# Side-chain changes in a minibinder against Shigella flexneri RsfS

A tryptophan on a β-strand marks the modelled binding site on ribosomal silencing factor RsfS from Shigella flexneri, a surface that also includes several acidic residues and a hydrophobic helical stretch. Structures and effects on binding were all computed, and none was measured in an experiment.

Target sequence: MQGKALQDFVIDKIDDLKGQDIIALDVQGKSSITDCMIICTGTSSRHVMSIADHVVQESRAAGLLPLGVEGENSADWIVVDLGDVIVHVMQEESRRLYELEKLWS

Starting binder sequence: RLKLALKIDESSDGSIEDFIEALEEIAEALEEEDEEKSKLAKRLAKFLKRMKKRPAGPAKLVARIFMRIAKKLAQ

The predicted pose of the binder on its target:
């Protein structure tokens, strides 16, 4: 599972747990999906952790082991590296503070 | 010089400062070749500098991801 299919899979898993304000960004400005970032908002540390864990567990069940996961300790911002897709699950305060999506604009 | 910057690696062993320096070298190498790609690499480096000032849990992974992106820009 890769590219557009992986992007759609991740969005579906975030939606399963009602992740908010989901956006997908083409990191290189190409129609290629190999460098997609998906950013969503969780309403609490627990919600952020639950979303990130769901993405990780469902990805593993589908045969795609994450290349990396960091940020679980505070769970204000968790990053899940799935290769073609990078998933950012953030509390609103952290999302506003870092303005990650502005990097691509 | 660009090839030397690319050898500053996607490895997990680098410090965030090493990744920042590598991103800046890639940006400099791209400056005359592709100004928009150079600007993106500069933004990635600047973002890591912000993360370094405000400790964030995923900072190391973000730096590795940014380096992976920048290497693809330079290909």
């Amino acid at each position: 599972m890769q590219g557009k299919a992986l992007q759609d899979f991740v969005i579906d898993k975030i939606d399963d747990l009602k992740g908010q304000d989901i956006i997908a960004l083409d990191v290189q400005g190409k129609s290629s999906i190999t460098d997609c970032m998906i950013i969503c908002t969780g309403t609490s540390s627990r919600h952020v952790m639950s979303i990130a864990d769901h993405v990780v567990q469902e990805s593993r069940a589908a045969g795609l082991l994450p290349l990396g996961v960091e940020g679980e300790n505070s769970a204000d911002w968790i990053v899940v590296d799935l290769g073609d897709v990078i998933v950012h699950v953030m509390q609103e305060e952290s999302r506003r503070l870092y303005e990650l999506e502005k990097l691509w604009s | 010089r660009l090839k030397l910057a690319l050898k500053i690696d996607e490895s997990s062993d680098g410090s965030i400062e090493d990744f920042i320096e590598a991103l800046e070298e890639i940006a400099e190498a791209l400056e005359e070749e592709d100004e928009e790609k150079s600007k993106l690499a500069k933004r990635l480096a600047k973002f890591l500098k912000r993360m370094k000032k405000r400790p964030a849990g995923p900072a190391k992974l973000v730096a590795r991801i940014f380096m992976r992106i920048a290497k693809k820009l330079a290909q």

The 75-residue binder faced the target with its third and fourth helices and the loop between them. Each round altered the running best and was compared with it.

## Round 1: aspartate 34 to serine

Binder Asp34 lay in a loop and had no stable contact with the target. With serine there, the design came out slightly behind in the prediction and was dropped. Ser34 also lacked a partner, so local contacts did not explain the difference.

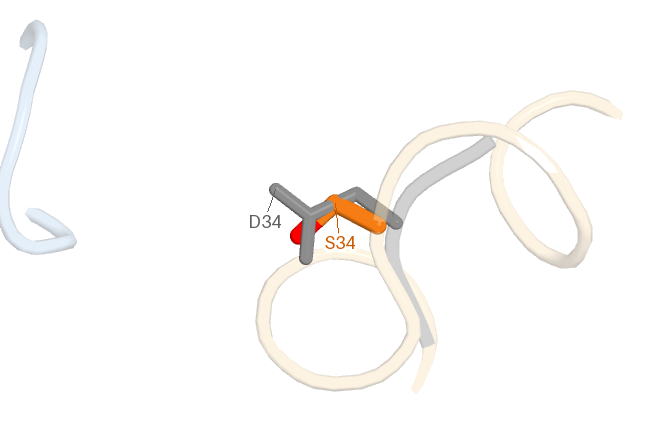
Aspartate 34 to serine, with the old side chain gray and the new one orange; target residues, blue in close-ups, are too distant to appear here. Only one of the repeated predictions is pictured each time, with dashes for its possible hydrogen bonds; the description keeps to bonds found in a majority of the models.

## Round 2: methionine 51 to isoleucine

Met51, in the binder's third helix, rested against target Trp77 and Tyr98. Isoleucine was predicted to be tolerated, with no clear gain. It reached both rings, suggesting that either hydrophobic side chain could serve, and methionine was retained.

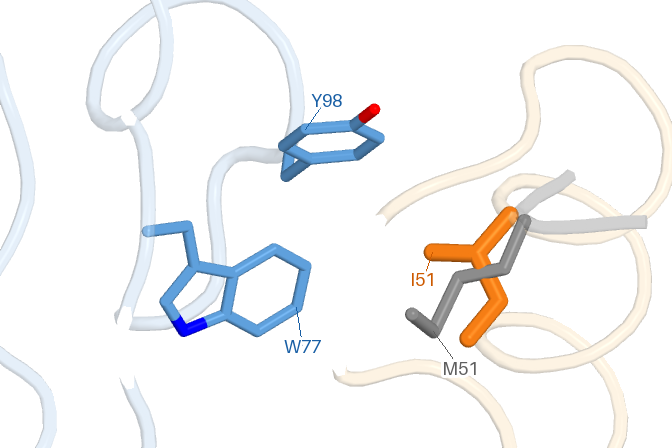
Methionine 51 to isoleucine, beside target Trp77 and Tyr98.

## Round 3: proline 58 to isoleucine

Near the start of the binder's fourth helix, Pro58 touched target Glu70, Gly71, Trp77 and Val79. The change to isoleucine was predicted to be advantageous and entered the running best. Ile58 kept all these partners except Gly71, and binder Arg54 now lay against target Tyr98. The larger, branched side chain may have covered the hydrophobic strand surface at Trp77 and Val79 more fully.

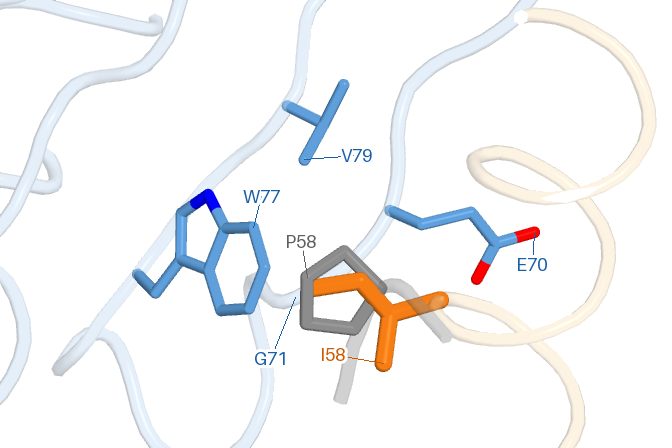
Proline 58 to isoleucine, with target Glu70, Gly71, Trp77 and Val79.

## Round 4: arginine 50 to tyrosine

From the third helix, binder Arg50 hydrogen-bonded to the backbone of target Leu97 and Tyr98 and leaned on Tyr98. The predicted effect of tyrosine was negative, so arginine stayed. Tyr50 touched both residues without the hydrogen bonds. Either that loss or an awkward fit of the rigid ring could have been responsible.

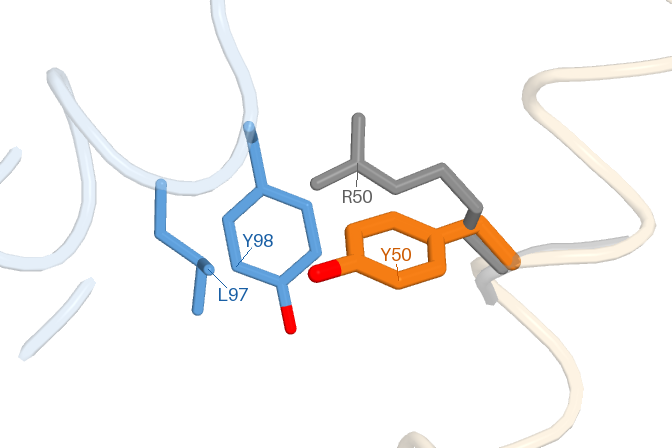
Arginine 50 to tyrosine, next to target Leu97 and Tyr98.

## Round 5: arginine 54 to glutamine

In the running best, binder loop residue Arg54 formed a salt bridge with target Asp76 and contacted Tyr98. Glutamine was predicted to be harmful and was not kept. Gln54 hydrogen-bonded to Tyr98, but this neutral interaction probably could not replace the charge pairing with Asp76.

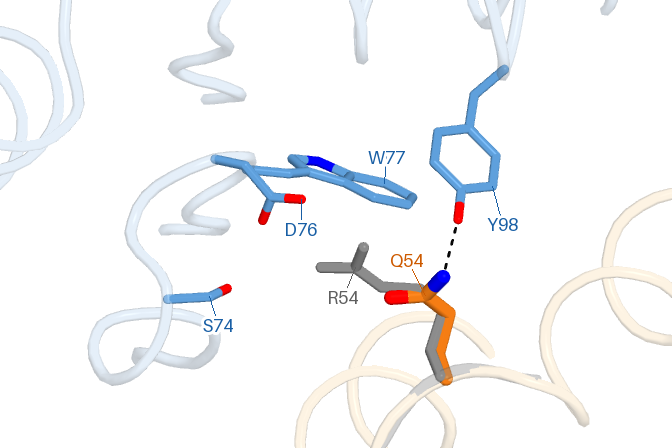
Arginine 54 to glutamine, with target Ser74, Asp76, Trp77 and Tyr98.

## Round 6: arginine 50 to methionine

Binder Arg50, with its hydrogen bonds to the target backbone at Leu97 and Tyr98, was next replaced by methionine. The change was predicted to be harmless, though it did not displace the running best. Met50 retained only the packing against Tyr98. The hydrogen bonds therefore seemed dispensable, making ring shape the likelier explanation for round 4.

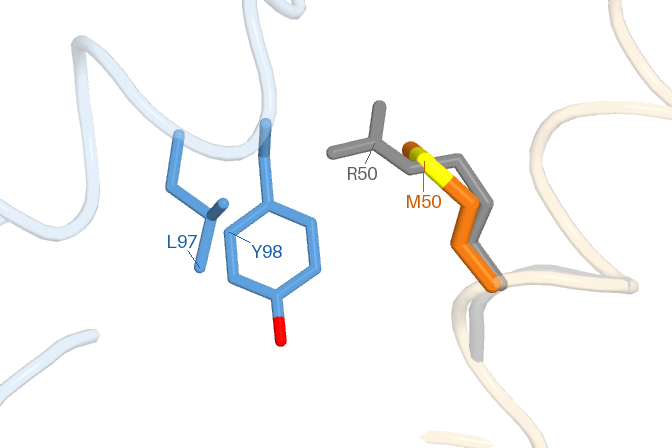
Arginine 50 to methionine, next to target Leu97 and Tyr98.

## Round 7: leucine 61 to phenylalanine

Leu61, in the binder's fourth helix, lay across target strand residues Gly68, Val69, Glu70 and Val79. The phenylalanine variant came out far behind in the prediction and was discarded. Phe61 exchanged Val69 for Asp81, while binder Leu40, Arg43 and Ile65 lost packing against target Trp104, Leu103 and Asp81, respectively. The ring may have been too bulky for this close approach to the sheet, shifting the binder.

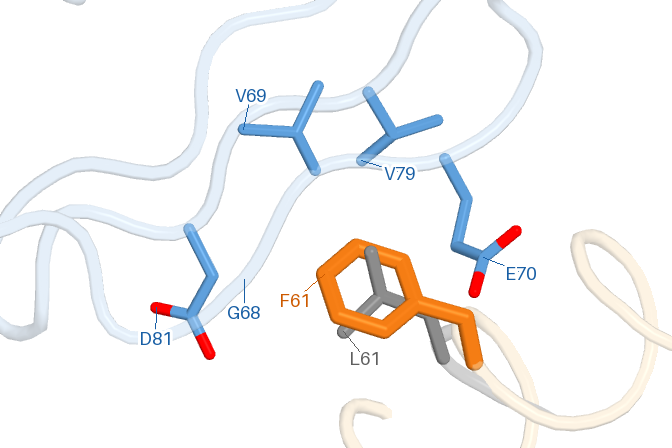
Leucine 61 to phenylalanine, with target Gly68, Val69, Glu70, Val79 and Asp81.

## Round 8: methionine 51 to isoleucine, with Ile58 present

This change was repeated in the newer background, where binder Met51 touched only target Trp77. The predicted effect was neutral, and methionine again remained. Ile51 contacted Trp77 and Tyr98, but binder Arg54 lost its packing on Tyr98, so these differences may have cancelled. New contacts from the binder's amino terminus brought no evident net benefit.

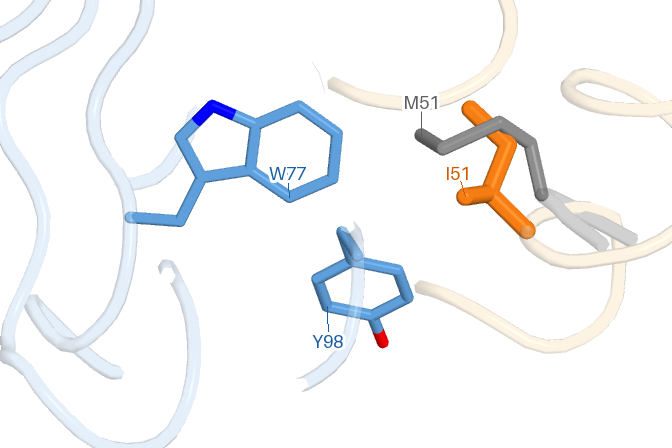
Methionine 51 to isoleucine, shown with target Trp77 and Tyr98.

## Round 9: arginine 1 to serine

Arg1, the binder's first residue, had no lasting partner on the target. Serine came out slightly ahead in the prediction and was carried forward. Ser1 did not engage the target either, and the contacts offered no explanation for the small gain.

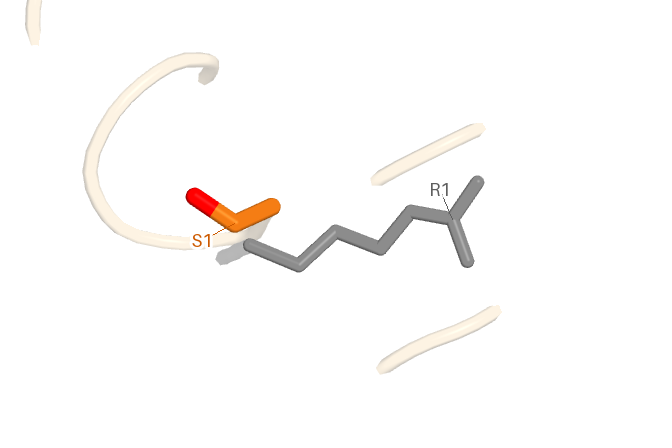
Arginine 1 to serine, with no target residue near enough to be drawn.

## Round 10: arginine 50 to tyrosine and arginine 54 to asparagine

Both binder arginines touched target Tyr98, with Arg50 also bonding to the backbone there and at Leu97, and Arg54 pairing with Asp76. Replacing them together was predicted to be severely damaging, and neither change was kept. Both new residues lay against Tyr98, and Asn54 hydrogen-bonded to it, but the salt bridge and the bonds from Arg50 were gone. The result agreed with rounds 4 and 5, although the share of each change could not be separated.

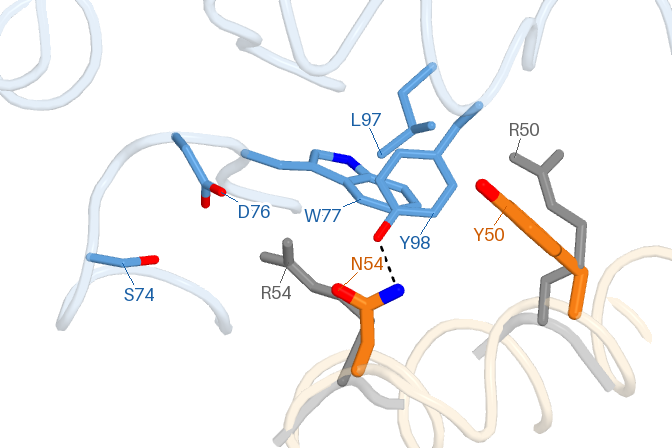
Arginine 50 to tyrosine and arginine 54 to asparagine, with target Ser74, Asp76, Trp77, Leu97 and Tyr98.

## Round 11: proline 55 to lysine

Binder Pro55 sat in the loop between the interface helices, without a persistent target contact. Lysine had a strongly negative predicted effect, and proline stayed. Lys55 hydrogen-bonded to target Ser74, paired with Asp76 and touched Tyr98, yet binder Arg54 lost its own bridge to Asp76. Lysine may have competed with its neighbour, or proline may have been needed to shape the loop.

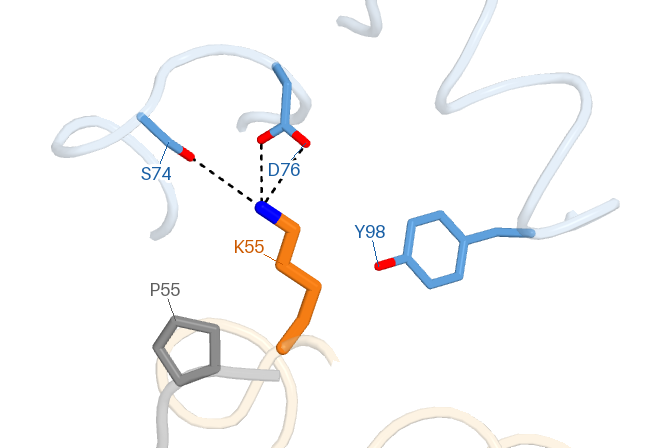
Proline 55 to lysine, with the old binder overlaid on the new pose near target Ser74, Asp76 and Tyr98.

## Round 12: arginine 68 to leucine

Arg68, in the binder's fourth helix, made a salt bridge with target Asp81. Leucine was predicted to be very harmful and was rejected. Leu68 found no stable partner, plausibly because a shorter, nonpolar side chain could not engage the carboxylate. Binder Arg64 paired with Asp81 instead, apparently without making up the loss.

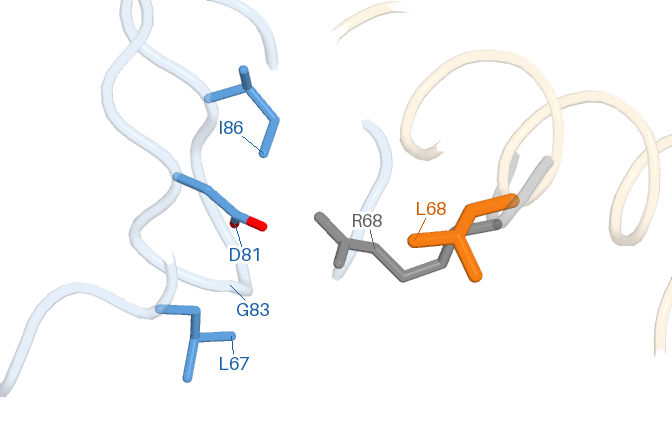
Arginine 68 to leucine, with target Leu67, Asp81, Gly83 and Ile86.

## Round 13: arginine 43 to lysine and leucine 73 to tyrosine

Binder Arg43, in the third helix, touched target Leu103 and hydrogen-bonded to its backbone, whereas Leu73, in the fourth, had no regular contact. Together the changes were predicted to be slightly helpful, and both joined the running best. Lys43 only grazed Leu103, but Tyr73 rested on target Gln28 and hydrogen-bonded to Trp104 and the Val27 backbone. These additions may have outweighed the loss at Leu103, although neither change was tested alone.

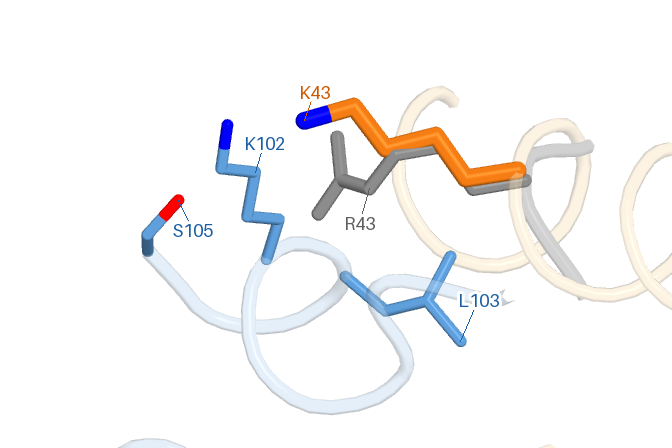
Arginine 43 to lysine, near target Lys102, Leu103 and Ser105.

## Round 14: glycine 57 to tyrosine and lysine 72 to leucine

In the binder's fourth helix, Gly57 brushed target Glu70, while Lys72 touched Gln28 and formed a salt bridge with Asp35. The double change came out far behind in the prediction and was dropped. The binder could not be placed reliably, so its new contacts were unknown. Crowding at position 57, loss of the charge pair, or both might have contributed.

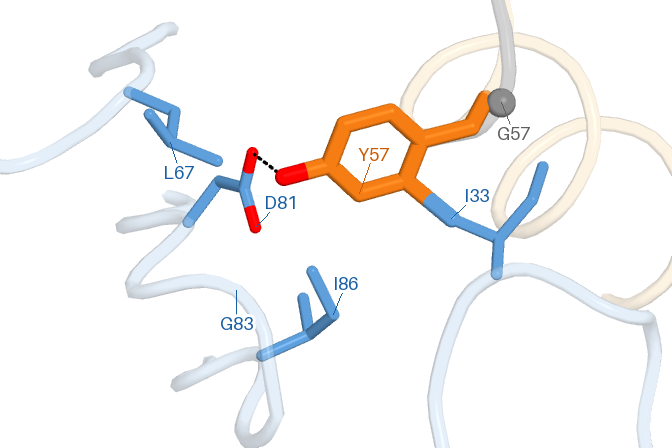
Glycine 57 to tyrosine, with the old binder overlaid on the new pose near target Ile33, Leu67, Asp81, Gly83 and Ile86.

## The resulting design and what the predictions favored

The overall best was the design from round 13, which combined proline 58 to isoleucine, arginine 1 to serine, arginine 43 to lysine and leucine 73 to tyrosine. It came out far ahead of the start in the prediction, with a confidently modelled interface.

Final binder sequence: SLKLALKIDESSDGSIEDFIEALEEIAEALEEEDEEKSKLAKKLAKFLKRMKKRPAGIAKLVARIFMRIAKKYAQ

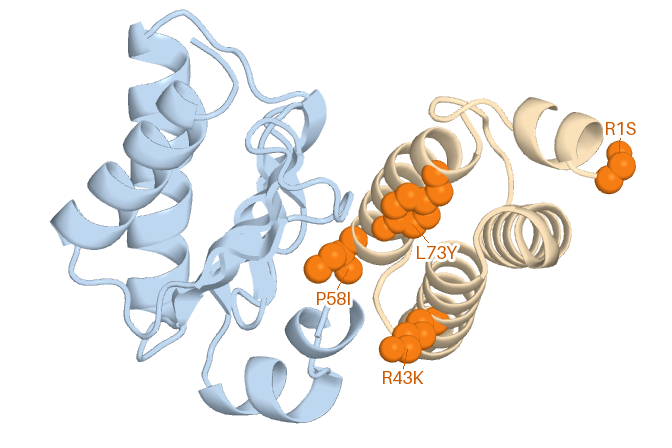
The whole final complex, with the target pale blue, the binder pale orange and side chains that differ from the start as orange spheres.

The predictions favored a hydrophobic core with aliphatic side chains against the target's sheet: isoleucine at binder position 58, leucine at 61, and methionine or isoleucine at 51. Binder Leu40, Leu44, Phe47, Ile65, Phe66 and Ile69 completed the packing around target Trp77, Ile86, Leu103 and Trp104, but were never varied. Position 50 accepted a long, flexible side chain, charged or not, and tyrosine at 73 was modestly favored alongside lysine at 43.

Around this core, the predictions favored positive charges facing the target's aspartates: binder Arg54 with Asp76, Arg68 with Asp81 and, less certainly, Lys72 with Asp35. They argued against removing those charges, placing aromatic rings at binder positions 50 or 61, or trading the loop's Pro55 for lysine, even though that lysine made new contacts.